# Design review: a nanobody against a DUF4325 domain-containing protein

The starting design was a nanobody modelled against a helical face of a DUF4325 domain-containing protein from Ignavibacteriales. Nothing was measured: all structures and outcomes here are computer predictions.

Target: MKLYIKDIVQDTYTNAAGFALLTVLKSHLTDGQSIILSFKDSAPTSSSFLNSSIGELLDDYGFNTFKKMIKFVDLSSTQSQVLKNYFQACDCKS

Starting nanobody: QVQLVESGGGLVQAGGSLRLSCAASGSISRLYIMGWYRQAPGKQRELVAAISRRGYILYADSVKGRFTLSRDNAKNTVYLQMNSLKPEDTAVYYCNVMRRRSYWGQGTQVTVSS

The two are predicted to dock like this:
């Protein structure tokens, strides 16, 4: 299932927007679908946004299961670094 | 398995209030995303309000300021306080609980007359 962040959220910096993303992702994951999440034409995400979206998924699934279920595509260099930093802060080394 | 028991729906005059509750039981050992969706006849089901495991709360724009979601963690229960009800709030309201699986209540009718 390919999803575009720009079509789901109104911003990329608030907890509310991150949780809106989370509800959409979870609806697909609970149906047994894997997700390709595109960051095309979206601004880089803040830690507040990630805490209410990706962080909640990491709590539920753990990093190893999470990375099998969701792939990120169309990342700018900035957004790629934001995600790398976020995962490093959660100590998600295998 | 997760069992959901919904209550609190009914008929109310515009401007009135209702309080919905949803108690989750069964194979629940941790908090999940819990919330309420609604569906009016001929419309798609839409999110009304949800609370995440970490405690973040999301409301649909159409209900912000009028509806309040709360959770009693000890009872695994969410409450939706619906104030200043409008006829357009008329719908079947469904409790939803999501962890690795999604569970739905049977729905409770809310009817707001003018």
């Amino acid at each position: 299932m390919k999803l575009y962040i720009k079509d789901i959220v109104q911003d990329t910096y608030t907890n509310a927007a991150g949780f809106a993303l989370l509800t959409v992702l979870k609806s697909h994951l609970t149906d047994g679908q894997s997700i390709i999440l595109s960051f095309k034409d979206s601004a880089p995400t803040s830690s507040s946004f990630l805490n209410s979206s990706i962080g909640e998924l990491l709590d539920d699934y753990g990093f190893n299961t999470f990375k099998k279920m969701i792939k990120f595509v169309d990342l700018s260099s900035t957004q790629s670094q934001v995600l790398k930093n976020y995962f490093q802060a959660c100590d998600c080394k295998s | 398995q997760v069992q959901l028991v919904e209550s609190g729906g009914g008929l109310v005059q515009a401007g009135g209030s209702l309080r919905l509750s949803c108690a989750a039981s069964g194979s629940i050992s941790r908090l999940y995303i819990m919330g309420w969706y609604r569906q009016a006849p001929g419309k798609q089901r839409e999110l009304v309000a949800a609370i995440s495991r970490r405690g973040y709360i999301l409301y649909a724009d159409s209900v912000k300021g009028r509806f309040t979601l709360s959770r009693d963690n000890a009872k695994n229960t969410v409450y939706l306080q619906m104030n200043s009800l409008k006829p357009e709030d008329t719908a079947v309201y469904y409790c939803n609980v999501m962890r690795r699986r999604s569970y739905w209540g049977q729905g409770t009718q809310v009817t707001v007359s003018s």

Numbering is sequential along each chain, not an antibody scheme. Mutations always refer to the binder.

Binder I33 in CDR1 and A50, S52, Y56 and L58 in CDR2 gathered around target F19. Binder R53 and R54 faced the acidic target residues E56 and D59, while CDR3 lay along target K26, T30, D60 and Y61.

## Step 1: R54K, Y56I, L58I

With these CDR2 mutations, predicted affinity was much higher, and all were carried forward. Both isoleucines kept hold of target F19 and added A16, although I56 gave up the tyrosine's contacts with target N51 and S52. K54 replaced the arginine's broad network with a salt bridge to target E56, which binder R53 also gained. Branched aliphatic side chains may suit the patch around the target's alanines, but no mutation was isolated.

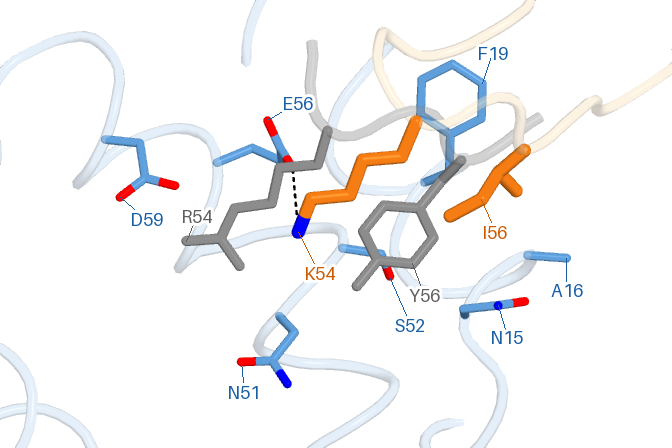
Y56I and R54K near target N15, A16, F19, E56 and D59, with old side chains gray, new ones orange and target residues blue. These views use one predicted model apiece and draw its polar contacts as dashes; the discussion ignores those that don't recur across predictions.

## Step 2: S102P

This CDR3 mutation was disfavored by the calculation. Proline touched target T30 as serine had, and binder M98 also reached T30. The contacts do not explain the loss, though proline's backbone constraint may have mattered.

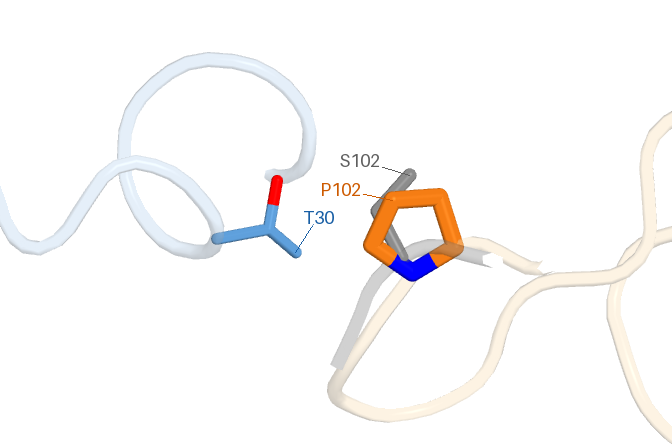
S102P beside target T30.

## Step 3: M34A, G55D, I57T

The combination gave a predicted gain and became the running best. Neither position 34 in CDR1 nor 55 in CDR2 steadily touched the target before or after, and T57 only grazed target A16. Any benefit was probably indirect, perhaps through loop shape.

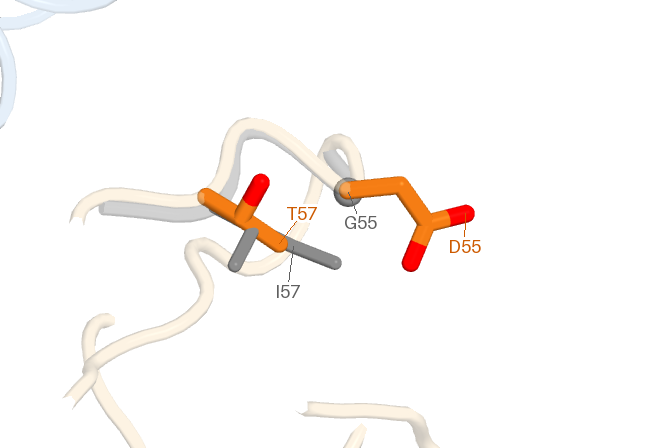
The I57T and G55D sites on the binder.

## Step 4: I56Y, I58L, S102D

These mutations were predicted to destabilize the complex greatly. Both CDR2 reversions lost contact with target A16. D102 formed a hydrogen bond to target T30 but brought its negative charge near target D31. Poorer packing and repulsion could both have contributed.

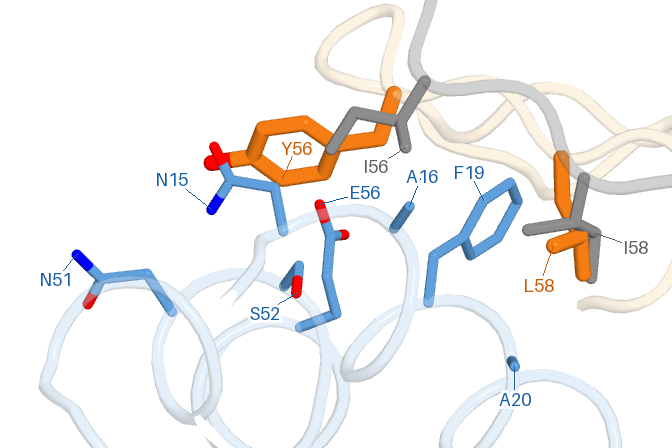
I56Y and I58L near target N15, A16, F19 and A20.

## Step 5: Y32F, R99P, R101A

A large predicted loss followed. In the running best, Y32 of CDR1 lay against target E56 and D60 and hydrogen-bonded to D59; phenylalanine, lacking the hydroxyl, kept only the D60 contact. P99 preserved the backbone hydrogen bond to target K26 but lost arginine's salt bridge with D60. Position 101 remained peripheral. Weaker pairing with the acidic patch is a plausible cause.

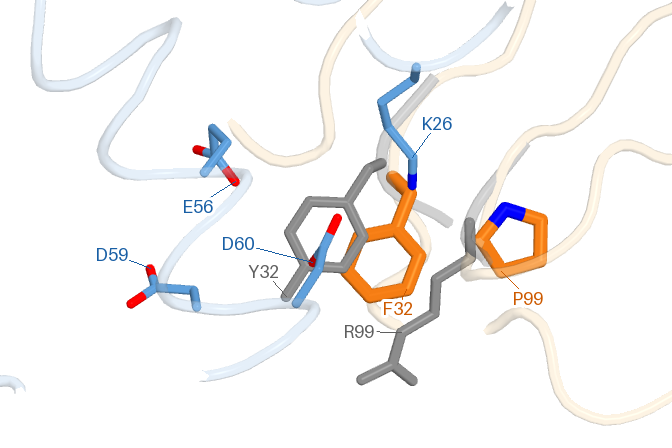
R99P and Y32F with target K26, E56, D59 and D60.

## Step 6: R101Y

Predicted affinity was lower with this CDR3 mutation. Either side chain merely brushed target T30, but neighboring binder R100 lost its packing and salt bridge with target D60, gaining a backbone hydrogen bond to Y61. The cost may therefore have come through that neighbor.

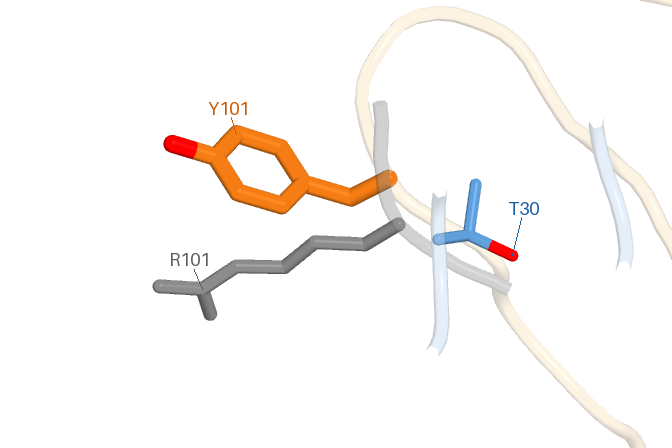
R101Y near target T30.

## Step 7: S102E

The calculation strongly disfavored this mutation. Like aspartate in step 4, glutamate added a hydrogen bond to target T30 while approaching target D31. As the only change, it suggests that repulsion here outweighed the new bond.

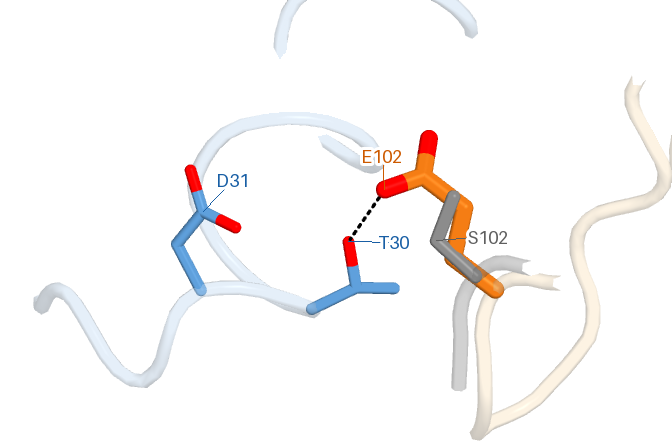
S102E with target T30 and D31.

## Step 8: L31Y

This CDR1 mutation was predicted to stabilize the complex and was kept. Neither residue made steady target contact. However, adjacent binder Y32 gained packing against target D59 and a hydrogen bond to the D60 backbone, while binder R100 traded packing against D60 for a bond to the Y61 backbone. The tyrosine may have helped position these residues.

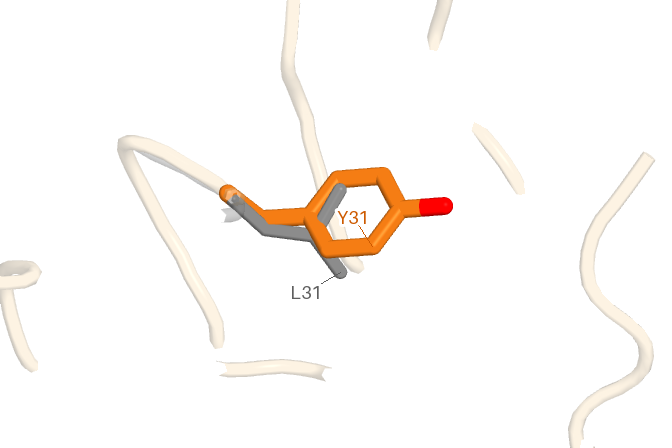
The L31Y site on the binder.

## Step 9: Y32H, S52K, I58P

Predicted affinity was far lower. The variant could not be placed reliably, so its contacts are unknown. The mutations removed the tyrosine at the acidic patch, put a long, charged side chain where serine had touched target F19, and replaced an isoleucine spanning target A16, F19, A20 and T23.

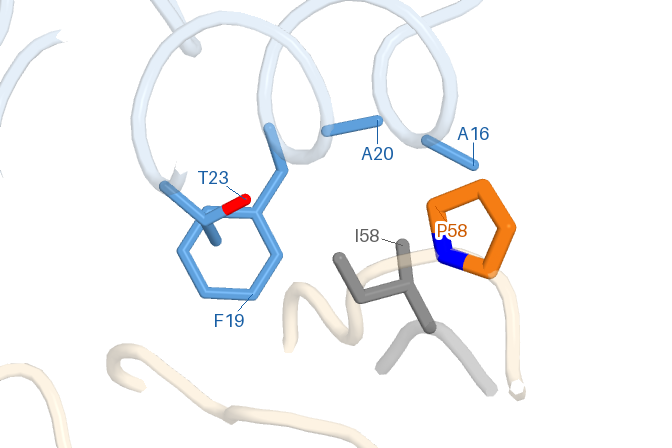
I58P, overlaid on the earlier design's pose, with target A16, F19, A20 and T23.

## Step 10: Y32W, I33V, I58V

The result was a large predicted loss. W32 still covered the acidic patch, but hydrogen-bonded to target E56 instead of D59 and D60. The shorter valines reached less: V33 lost target K26, and V58 lost A16 and T23. Hydrophobic character alone was apparently insufficient.

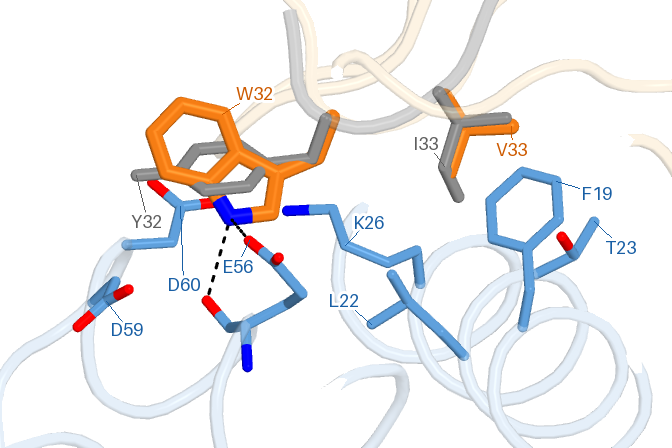
Y32W and I33V with target F19, L22, T23, K26, E56, D59 and D60.

## Step 11: Y32H, K54E, R101M

This set was disfavored by the calculation. H32 hydrogen-bonded to target E56 but lacked tyrosine's bonds to D59 and D60. K54 had by now only skimmed target N51 and E56; glutamate there put like charges close together. M101, like arginine, hardly met target T30.

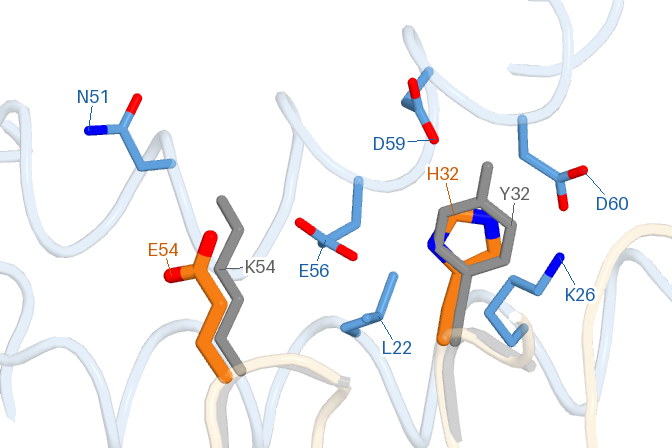
Y32H and K54E near target N51, E56, D59 and D60.

## Step 12: Y32H, A50T, R99W

Predicted affinity came out much lower. H32 hydrogen-bonded to target E56 and D60 but lost D59. T50 retained the contact with target F19, and W99 the backbone bond to K26. Binder R100 lost its salt bridge with target D60 and its bond to Y61, again suggesting a weakened hold on the acidic patch.

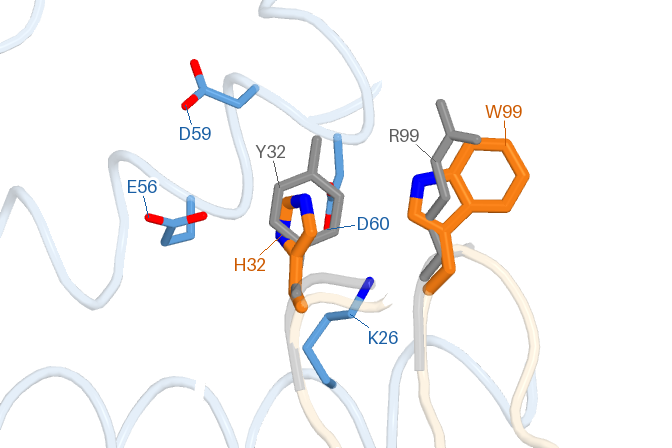
Y32H and R99W with target K26, E56, D59 and D60.

## Step 13: T57L

Predicted affinity was essentially unchanged, and threonine stayed. Both side chains only grazed target A16, consistent with a tolerant CDR2 position.

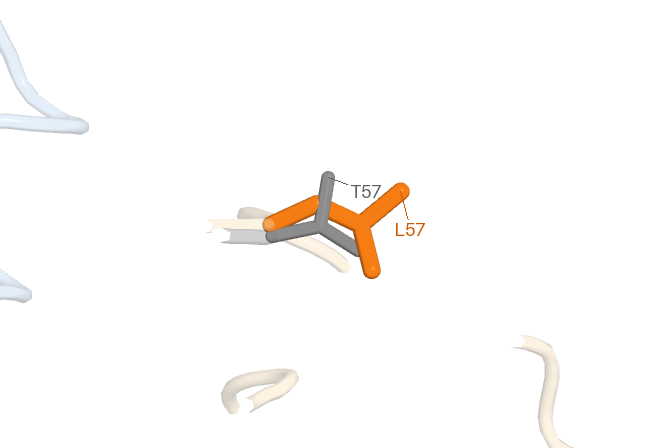
The T57L site on the binder.

## Step 14: Y32Q, I56H, R99I

The calculation heavily disfavored these mutations and gave no dependable binding arrangement. They removed the aromatic ring at 32 and the charge at 99, and made position 56 more polar where isoleucine had met target N15, A16 and F19. Their individual effects cannot be separated.

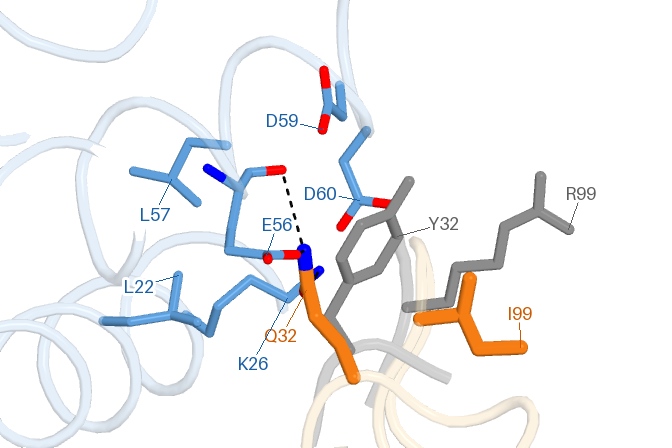
Y32Q and R99I near target K26, E56, D59 and D60.

## Step 15: R53K, I58W, M98Y

Here the predicted loss was large, and the binder's placement was uncertain. R53 had formed salt bridges with target E56 and D59, which lysine might span less well. Bulky rings may also have crowded the sites of I58, beside target F19, and M98, against target K26 and S27.

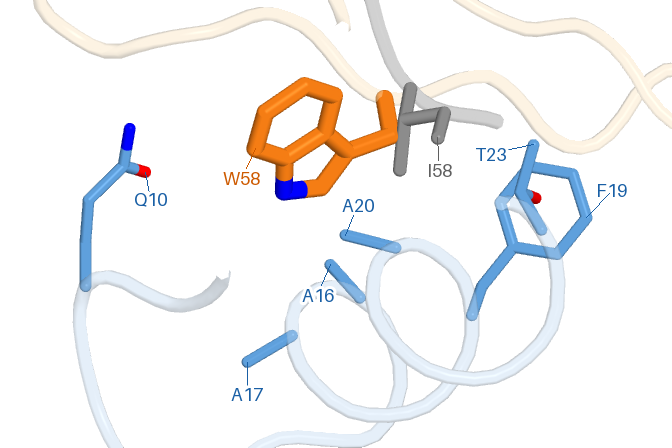
I58W near target A16, F19, A20 and T23.

## Step 16: I33Y, A50V, R101S

This combination was predicted to destabilize the complex severely, leaving no trustworthy model of the interface. I33 and A50 had both touched target F19, so enlarging them together may have overfilled that space. R101 had been marginal to the interface.

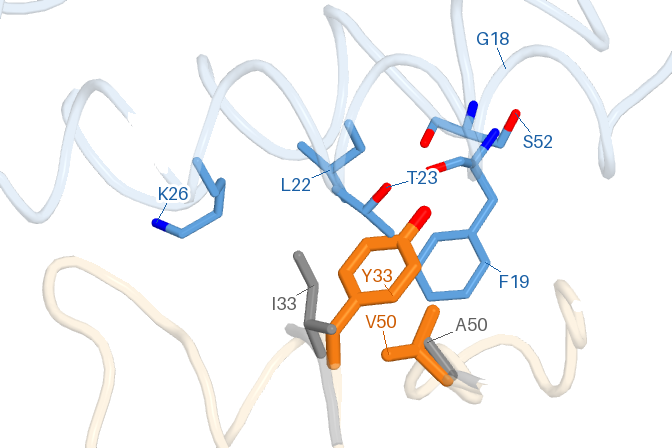
I33Y and A50V, overlaid on the earlier design's pose, near target F19, L22, T23 and K26.

## Step 17: I33N

This single mutation made predicted affinity far lower. Isoleucine had rested against target F19, L22, T23 and K26; asparagine retained only F19. Binder Y32 also lost its contacts with target E56 and D59. I33 thus appears both to fill a largely nonpolar site and to support its neighbor.

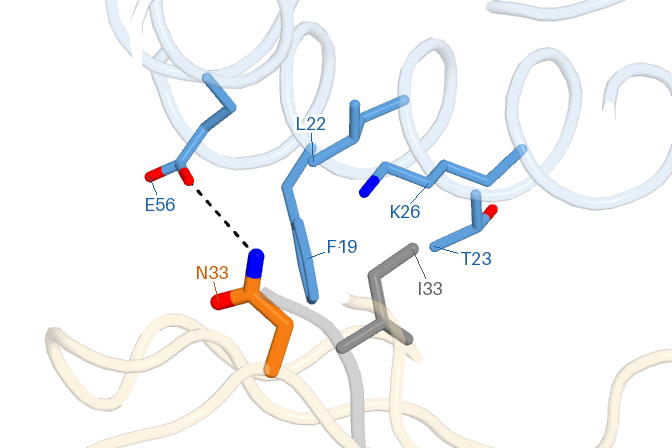
I33N with target F19, L22, T23, K26 and E56.

## Step 18: Y31L, D55G, I58L

These reversions brought a predicted loss. Positions 31 and 55 still had no steady target contact, while L58 lost target A16. Binder R100 regained packing against target D60 but lost its bond to the Y61 backbone, undoing part of the change seen in step 8.

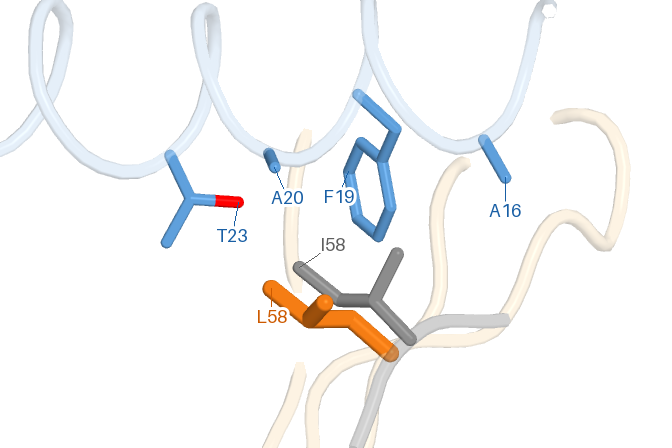
I58L with target A16, F19, A20 and T23.

## The best design and what the target wants

The design from step 8 was best overall, with a confidently modelled interface and much higher predicted affinity than the start. It carried L31Y, M34A, R54K, G55D, Y56I, I57T and L58I.

Final nanobody: QVQLVESGGGLVQAGGSLRLSCAASGSISRYYIAGWYRQAPGKQRELVAAISRKDITIYADSVKGRFTLSRDNAKNTVYLQMNSLKPEDTAVYYCNVMRRRSYWGQGTQVTVSS

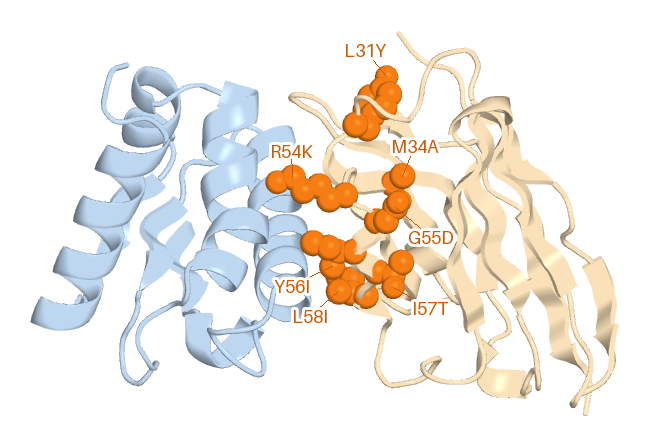
The final complex, with the target pale blue, the binder pale orange and side chains that differ from the start as orange spheres.

The predictions favor close aliphatic packing around target F19: isoleucine at binder 33, 56 and 58, with small residues at 50 and 52. Only I33 was tested alone, but the reach of I56 and I58 to target A16 recurred in the preferred designs.

At target E56, D59 and D60, they favor binder Y32 for its ring and hydroxyl, and R53 and R100 for salt bridges. Along target K26, S27 and T30, the preferred CDR3 kept M98, the backbone bond from R99, and a small, neutral S102. Y31 and R101 seemed to help indirectly, while position 57 accepted either threonine or leucine.

The calculations argue against acid or proline at binder 102 and asparagine at 33. Less certainly, because these changes came in groups, they discourage acid at 54, replacing Y32, and shortening or enlarging the side chains around target F19.